# Fitting an antibody to a basic helix and its adjoining loop

A helix rich in lysine and arginine poses an awkward chemical problem. Its charged tips favor water, so a binder must offer them good partners while also covering the small hydrophobic patches between them. Here the helix belonged to an HTH luxR-type domain-containing protein from Hyphomicrobiales, and the binder was an antibody Fv.

Target sequence: MDATELTALTLFANGRSADEIAQTLSLSKSMVQHHLRVATRKLGGRNRVHAVAIAVETGLIKPARGERA

Starting design: VH: QVQLQESGPELVKPGASVKISCKASGYSFTDQQFSWVKQSNGKSLEWIGIIFTLDSYANYNQKFKGKATLTVDQASSTAYMQLNSLTSEDSAVYYCVRGNKKDGAWEYWGQGTTLTVSS VL: DIVLTQSPSSIYASLGERVTLTCKASQDVGRFVNWFQQKPGKSPKTLIYRSSILADGVPSRFSGGGSGQDYSLTISSLEFEDIGIYYCLQYDDNPYTFGGGTRLEIK

Computed backbone of the complex, before any changes:
């Protein structure tokens, strides 16, 4: 998994939208979707939700705790 | 240096299918992105779709879903576009375009393939 | 779909003149704008990417700028070889969309 894919997935796992990820990483929205798709396939996830679960379970990412609502 | 060579002009009958090729050279094909563009009447440009060679994932302009199918062949370093159920409205020049790896900016254009659909 | 509106549709300008073309997007496209030049009978040629980065081999008299929804291409001193049609493209979001073009001619 390359650094951009991992960073995009981490931001996604922390509840960021594709638009927010695009802004943060200075990428087009199309490239954000590409990186998230590739990350999902590299993790063997059926979808992005499953990919996040695998990444957390294997210790590739550590999601931030949510703020009080 | 990347060079994109498209297949030659096609004259076909309505209802037929055609497969246009775009051979890439001068660079690795394994992690690239290619868009296809239709130019009608020498003016109107429309994006048909994009294909990523890494995972063969294609994403289409909704207007062209069912009309166009994008594929890649790693062994021949070639991107393909198949157009189905041809009508006279499909007569146009078709370009393949390579987007750069960093941000997807369109850097290199094929020479174009003229498609003429005649009854 | 993101609409790109190019203006003017045609420019008639003299050699050596400064020429500016505009491309307005219907939403913020994050500077993911290409500019292309197309001469009659030829495939398009990339001039500018990321709104302002000059492509390799493009003369320094070309420059691009803008952000958000408003983008421009400038030719600092018009030359005869600059005749053609200029298009902008947004490649921020699917579907990618083109402007309608600006025709540039020498008067």
């Amino acid at each position: 998994m390359d650094a951009t894919e991992l960073t995009a997935l981490t931001l996604f796992a922390n509840g960021r939208s594709a638009d927010e990820i695009a802004q943060t990483l200075s990428l087009s929205k199309s490239m954000v979707q590409h990186h998230l798709r590739v990350a999902t396939r590299k993790l063997g996830g059926r979808n992005r939700v499953h990919a996040v679960a695998i990444a957390v379970e294997t210790g590739l990412i550590k999601p931030a705790r949510g703020e009080r609502a | 240096q990347v060079q994109l060579q498209e297949s030659g002009p096609e004259l076909v009958k309505p209802g037929a299918s055609v497969k246009i090729s775009c051979k890439a050279s001068g660079y690795s094909f394994t992690d690239q992105q290619f868009s296809w563009v239709k130019q009608s009447n020498g003016k109107s440009l429309e994006w048909i779709g994009i294909i990523f060679t890494l995972d063969s994932y294609a994403n289409y302009n909704q207007k062209f879903k069912g009309k166009a199918t994008l594929t890649v062949d790693q062994a021949s370093s070639t991107a393909y576009m198949q157009l189905n159920s041809l009508t006279s409205e499909d007569s146009a020049v078709y370009y393949c375009v390579r987007g750069n790896k960093k941000d997807g900016a369109w850097e290199y254009w094929g020479q174009g393939t003229t498609l003429t659909v005649s009854s | 779909d993101i609409v790109l509106t190019q203006s003017p549709s045609s420019i008639y300008a003299s050699l050596g003149e400064r020429v500016t073309l505009t491309c307005k997007a219907s939403q913020d496209v994050g500077r993911f704008v290409n500019w292309f030049q197309q001469k009659p009978g030829k495939s398009p040629k990339t001039l500018i990417y990321r709104s302002s980065i000059l492509a390799d081999g493009v003369p320094s008299r070309f420059s691009g700028g803008g952000s958000g929804q408003d983008y421009s291409l400038t030719i600092s001193s018009l030359e005869f070889e600059d005749i053609g049609i200029y298009y902008c493209l947004q490649y921020d979001d699917n579907p990618y969309t083109f402007g309608g073009g600006t025709r540039l001619e020498i008067k």

Residues are numbered sequentially along each chain, without an antibody numbering scheme. All structures were predicted, and every verdict on binding was computed from them rather than measured.

The site ran from a loop, Ser26 to Ser28, along the helix from Lys29 to Arg41. In the starting design, heavy-chain Phe52, Leu54 and Tyr57 lay against target His34, Val38 and Arg37, respectively, while heavy-chain Asp55 formed salt bridges with Arg37 and Arg41. Light-chain Phe32 covered the target loop, and light-chain Asp92, Asp93 and Tyr96 met Lys29 and Ser30. This design was the first running best.

## 1. Heavy-chain p.Leu54Lys and light-chain p.Tyr91Lys

With these changes, the running best was predicted to remain by far the better binder. Heavy-chain Leu54 had rested on target Val38, and light-chain Tyr91 had grazed target Ser28 and Ser30. The candidate could not be placed reliably, so its contacts were unknown. Extra positive charge may have suited this basic site poorly, but neither lysine was tested alone.

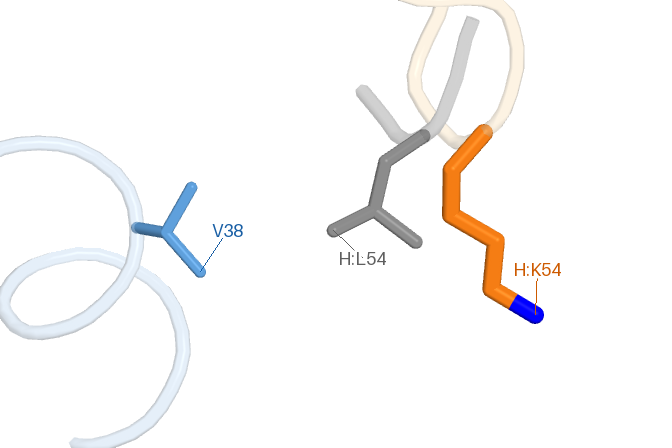
Heavy-chain p.Leu54Lys, laid onto the earlier design's pose near target Val38, with the old side chain gray, the new one orange and target residues blue. Only one of the repeated predictions is pictured each time, with dashes for its possible hydrogen bonds; a bond that most other predictions lack is treated as absent in the text.

## 2. Heavy-chain p.Lys102Ser

For this change, predicted binding was steady, and the running best stayed in place. Lysine and serine alike only brushed target Leu27 and Met31, suggesting that the long, charged side chain had contributed little at this edge of CDR-H3.

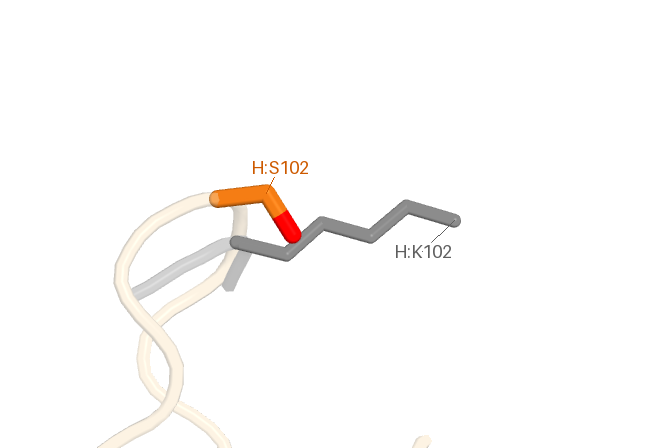
Heavy-chain p.Lys102Ser, with no target residue close enough to be drawn.

## 3. Light-chain p.Phe32Thr and p.Asp93Gln

After these changes, the binder was predicted to hold the target more loosely than the running best did. Light-chain Thr32 reached target Ser28 but not Leu27, which the larger ring had also covered. Light-chain Gln93 hydrogen-bonded to target Lys29, where aspartate had simply rested, but neighboring Asp92 lost its backbone-to-backbone bond with that lysine. New contacts from heavy-chain Asp103 and light-chain Arg50 to the target loop apparently did not compensate, and the pair was dropped.

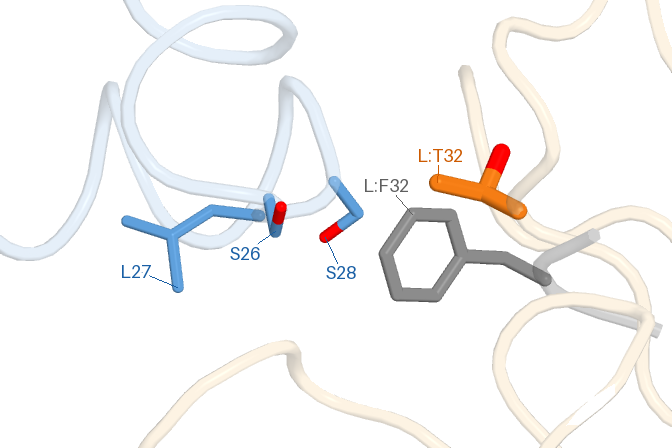
Light-chain p.Phe32Thr beside target Ser26, Leu27 and Ser28.

## 4. Heavy-chain p.Phe52Trp and light-chain p.Tyr96Phe

This pair likely made a tighter binder, according to the prediction, and the candidate became the running best. Heavy-chain Trp52 kept phenylalanine's contact with target His34 and extended to Met31, as a broader ring could. Light-chain Phe96 still lay against target Ser30 without tyrosine's hydroxyl, although light-chain Asp92 lost a backbone hydrogen bond to that serine. Wider coverage was a plausible explanation, but the credit could not be divided between the changes.

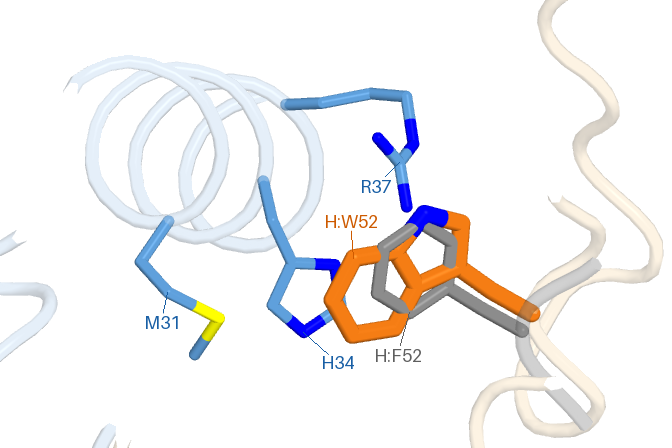
Heavy-chain p.Phe52Trp beside target Met31, His34 and Arg37.

## 5. Heavy-chain p.Gly104Phe and light-chain p.Phe32Ile

Against this candidate, the running best was predicted to be much the better binder, and it was retained. Heavy-chain Gly104 had sat at the fringe of target Met31, and light-chain Phe32 had covered the target loop. No dependable complex emerged. A ring may have crowded the space beside glycine, or branched isoleucine may have fitted the loop poorly.

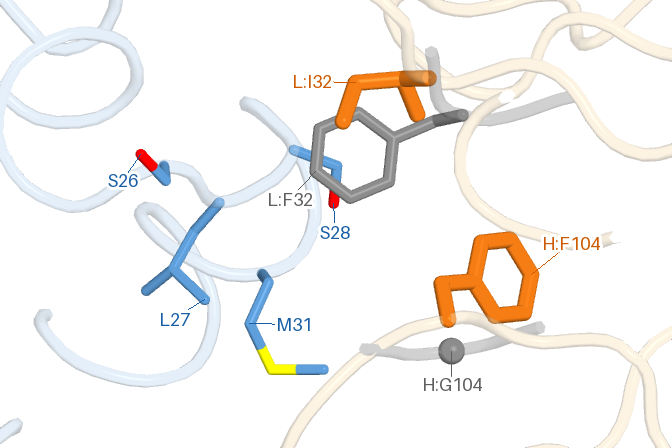
Light-chain p.Phe32Ile and heavy-chain p.Gly104Phe with target Ser26, Leu27, Ser28 and Met31.

## 6. Heavy-chain p.Tyr57Ser and light-chain p.Asp92Trp

For this pair, computed binding was far lower, and neither change was kept. Heavy-chain Ser57 still touched target Arg37 and added a hydrogen bond to it. Light-chain Trp92 spread over target Ala22, Ser28 and Lys29 and kept the backbone-to-backbone bond with Lys29. However, aspartate's salt bridge, its other bond to the Lys29 backbone and its backbone bond with Ser30 disappeared. Light-chain Asp93 took over the salt bridge, so the cost may have lain in the lost hydrogen bonds or the missing tyrosine ring.

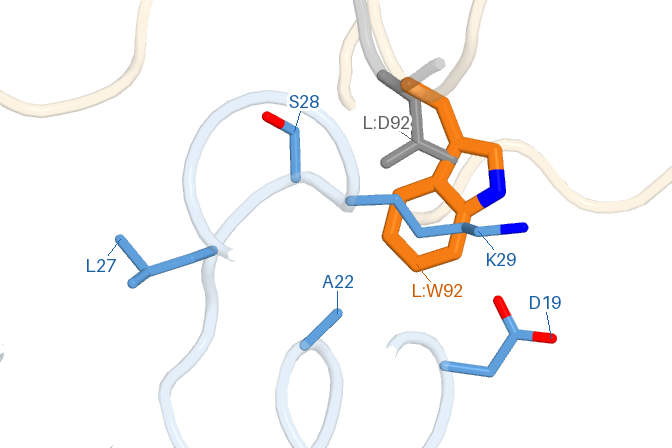
Light-chain p.Asp92Trp beside target Asp19, Ala22, Leu27, Ser28 and Lys29.

## 7. Heavy-chain p.Trp52Ser

After this change, the modelled binder held on more loosely than the running best did, so tryptophan stayed. The ring had covered target Met31 and His34, whereas serine only skimmed His34 and Arg37. This isolated change suggested that the position needed a broad side chain to reach the helix.

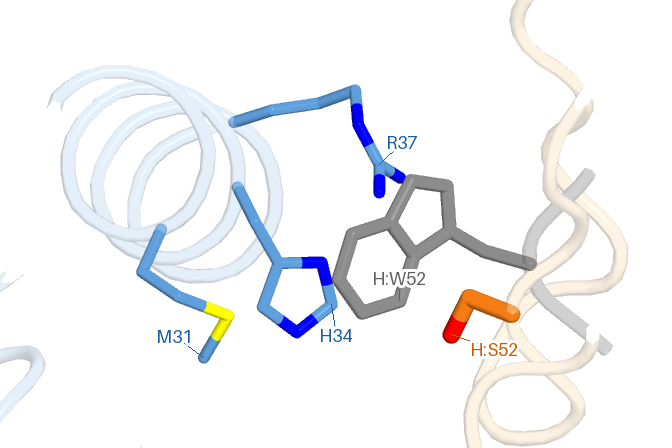
Heavy-chain p.Trp52Ser beside target Met31, His34 and Arg37.

## 8. Heavy-chain p.Gly104Leu

This change likely made a much looser binder than the running best, by prediction, and was discarded. Leucine pressed against target Met31, which glycine had hardly reached. Heavy-chain Asp31 also gained a hydrogen bond to target His34, and light-chain Tyr91 met target Ser28. Yet light-chain Asp92 lost its salt bridge and hydrogen bonds to target Lys29. Bulk here probably shifted the binder, trading a distant polar anchor for local packing, a reading also compatible with the phenylalanine in candidate 5.

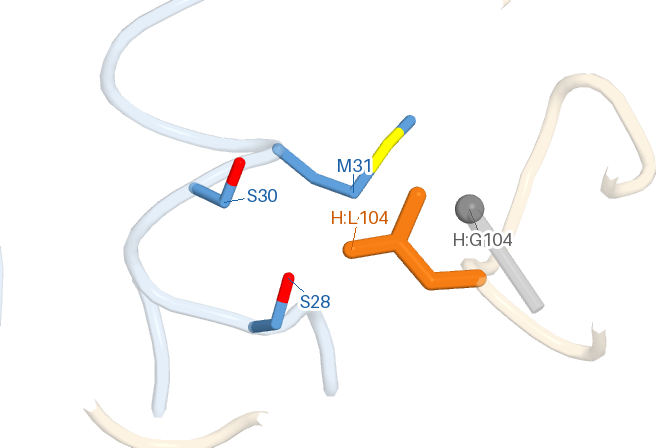
Heavy-chain p.Gly104Leu beside target Ser28, Ser30 and Met31.

## 9. Heavy-chain p.Lys102Ile and p.Trp106Leu

With these changes, the running best was predicted to be outperformed, and the candidate replaced it. Heavy-chain Ile102 only grazed target Leu27 and Met31, much as lysine had grazed Met31, and position 106 made no consistent target contact before or after. Light-chain Asn94 gained a hydrogen bond to target Ser30. Contacts at the changed positions did not explain the gain, and charge removal alone was an unlikely cause, since serine at 102 had been neutral.

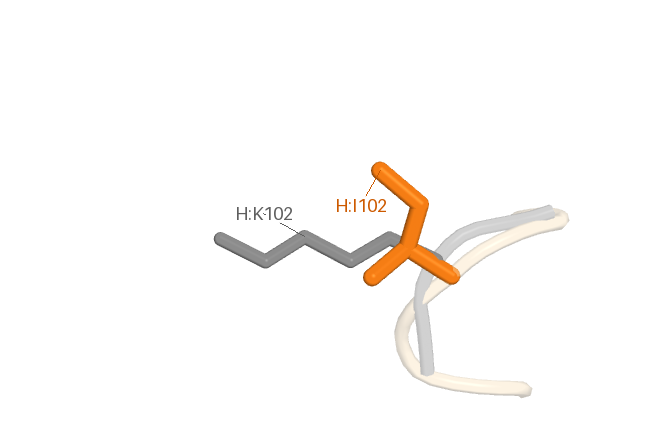
Heavy-chain p.Lys102Ile, with no target residue near enough to be shown.

## 10. Light-chain p.Asp28Trp and p.Phe32Leu

For this pair, predicted binding fell steeply, leaving the running best unchanged. Light-chain Asp28 had been marginally close to target Lys29, whereas tryptophan lay against target Gln23. Light-chain Leu32, like threonine earlier, kept target Ser28 but lost Leu27. Heavy-chain Asp31 and Asp103 found new contacts, but heavy-chain Asp55 stopped resting on target Arg41, and light-chain Asp92 lost bonds to the Lys29 and Ser30 backbone. The binder seemed to have settled differently, at the expense of both ends of the site.

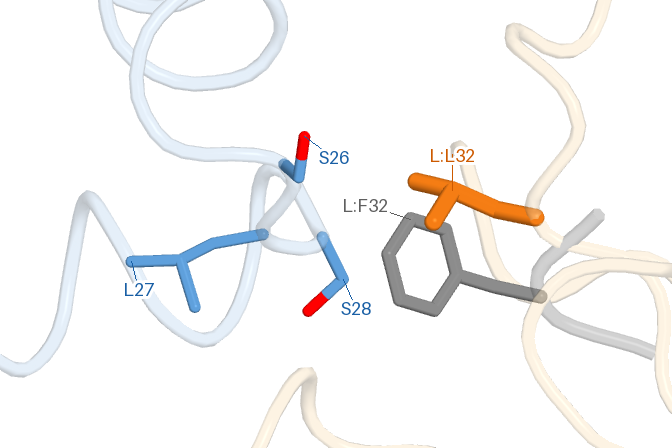
Light-chain p.Phe32Leu beside target Ser26, Leu27 and Ser28.

## 11. Heavy-chain p.Lys101Trp and p.Asp103Trp

After these changes, the binder was expected to hold on far more loosely than the running best did, and both were dropped. Heavy-chain Lys101 had brushed target Met31, and Asp103 had brushed Ser28 and Met31. The candidate's position on the target remained uncertain, perhaps because CDR-H3 had no room for both large rings.

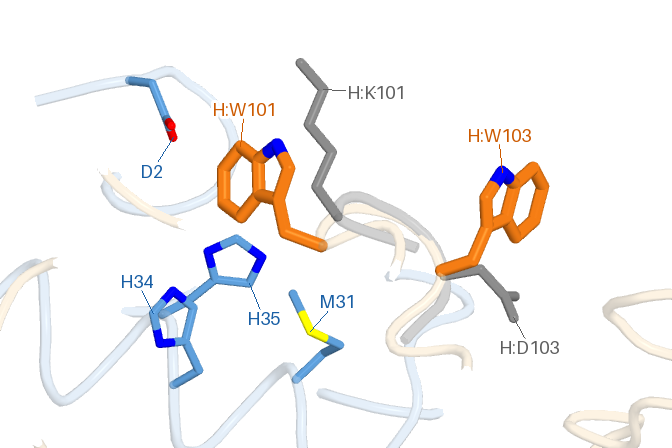
Heavy-chain p.Lys101Trp and p.Asp103Trp with target Asp2, Met31, His34 and His35.

## 12. Heavy-chain p.Tyr57Arg and light-chain p.Phe32Met

This pair likely made a far looser binder in the model and was not carried forward. It removed the rings lying against target Arg37 and the Leu27–Ser28 loop, and no trustworthy arrangement was found. Arginine facing arginine may have been repulsive, and flexible methionine may have been a poor substitute for a flat ring.

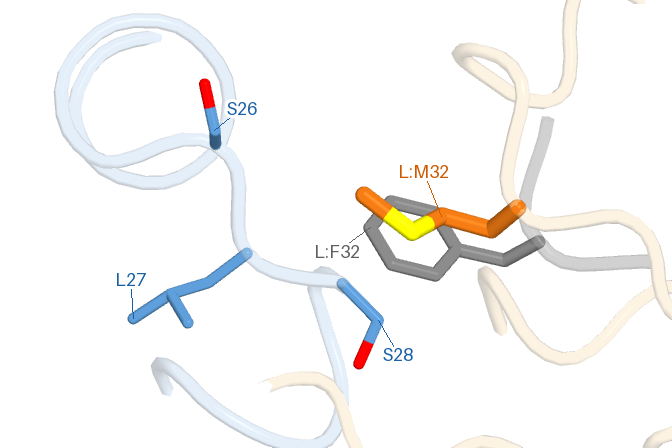
Light-chain p.Phe32Met beside target Ser26, Leu27 and Ser28.

## 13. Heavy-chain p.Asp55Glu

Against this change, the running best was predicted to remain the better binder by a wide margin. Glutamate kept the salt bridge to target Arg37 but lost aspartate's packing against Arg41, and heavy-chain Leu54 came away from target Val38. Because the charge was unchanged, the extra methylene group probably spoiled the fit.

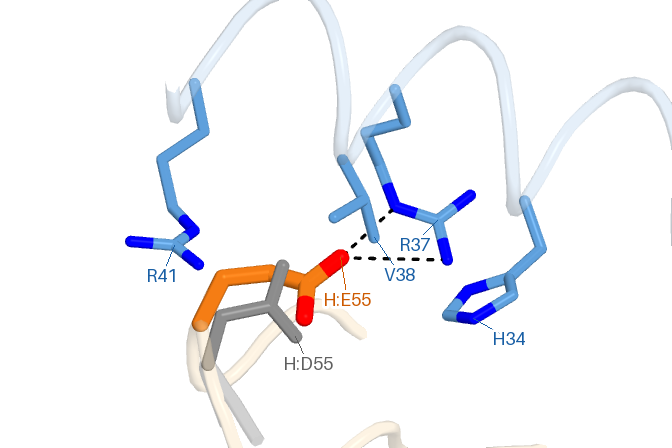
Heavy-chain p.Asp55Glu beside target His34, Arg37, Val38 and Arg41.

## 14. Heavy-chain p.Asp55Lys

For this change, computed binding was far lower, so aspartate stayed. Lysine put a positive charge where a carboxylate had met target Arg37 and Arg41, and the complex could not be modelled with confidence. Repulsion was the natural inference. Together with glutamate, it suggested that both charge and length mattered.

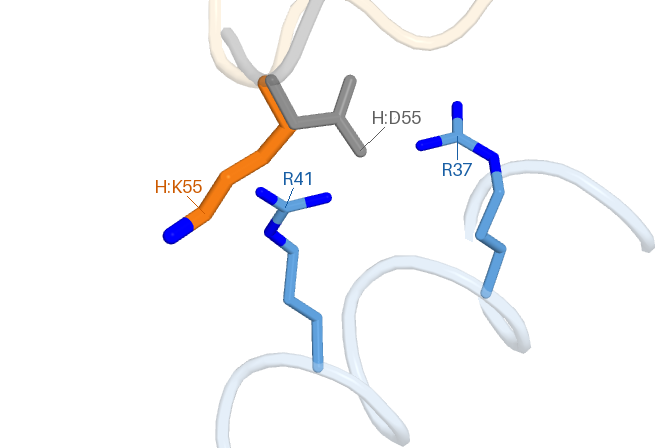
Heavy-chain p.Asp55Lys, laid onto the earlier design's pose near target Arg37 and Arg41.

## 15. Light-chain p.Asn94Arg

After this change, the binder was predicted to hold on more tightly than the running best did, and arginine was kept. Asparagine had hydrogen-bonded to target Ser30. Arginine did too, but also bonded to that serine's backbone and lay against the residue, probably thanks to its reach and multiple hydrogen-bond donors. This apparently outweighed the lost contact between heavy-chain Leu54 and target Val38.

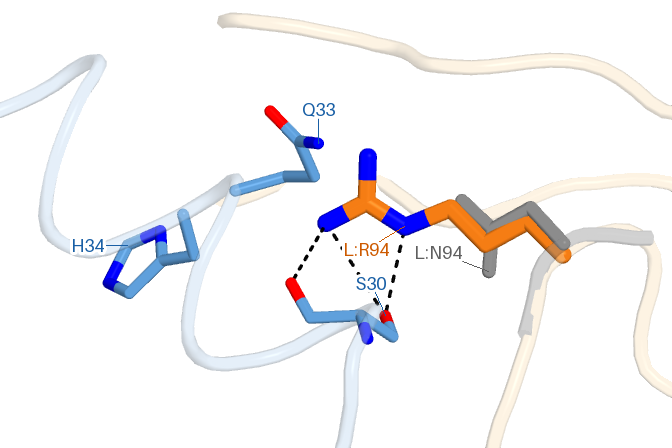
Light-chain p.Asn94Arg beside target Ser30, Gln33 and His34.

## What the target wanted from a binder

Candidate 15 was the best overall, with a confidently modelled interface and far better predicted binding than the start. It carried heavy-chain p.Phe52Trp, p.Lys102Ile and p.Trp106Leu, with light-chain p.Asn94Arg and p.Tyr96Phe.

Final design: VH: QVQLQESGPELVKPGASVKISCKASGYSFTDQQFSWVKQSNGKSLEWIGIIWTLDSYANYNQKFKGKATLTVDQASSTAYMQLNSLTSEDSAVYYCVRGNKIDGALEYWGQGTTLTVSS VL: DIVLTQSPSSIYASLGERVTLTCKASQDVGRFVNWFQQKPGKSPKTLIYRSSILADGVPSRFSGGGSGQDYSLTISSLEFEDIGIYYCLQYDDRPFTFGGGTRLEIK

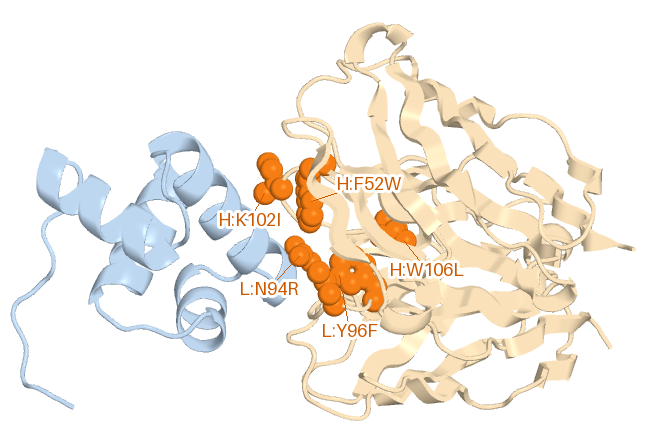
The whole final complex, with the target pale blue, the binder pale orange and side chains that differ from the start as orange spheres.

The predictions favored a short carboxylate at each end of the helical site: heavy-chain Asp55 for target Arg37 and Arg41, and light-chain Asp92 for Lys29 and the backbone around it, with Asp93 resting alongside. Between them, they favored a broad ring at heavy-chain 52, where tryptophan finally both covered and hydrogen-bonded to target His34. Target Ser30 was best served by a long donor, light-chain Arg94, with Phe96 nearby.

They also favored keeping the rings of light-chain Phe32 over the target loop and heavy-chain Tyr57 against Arg37, although those positions, like light-chain Asp92, were only changed in pairs.

The predictions disfavored lengthening or reversing the charge of heavy-chain Asp55, shrinking Trp52 to serine, adding bulk at Gly104, and placing tryptophans at both 101 and 103. New contacts alone did not ensure better predicted binding, especially when light-chain Asp92 loosened its hold on target Lys29.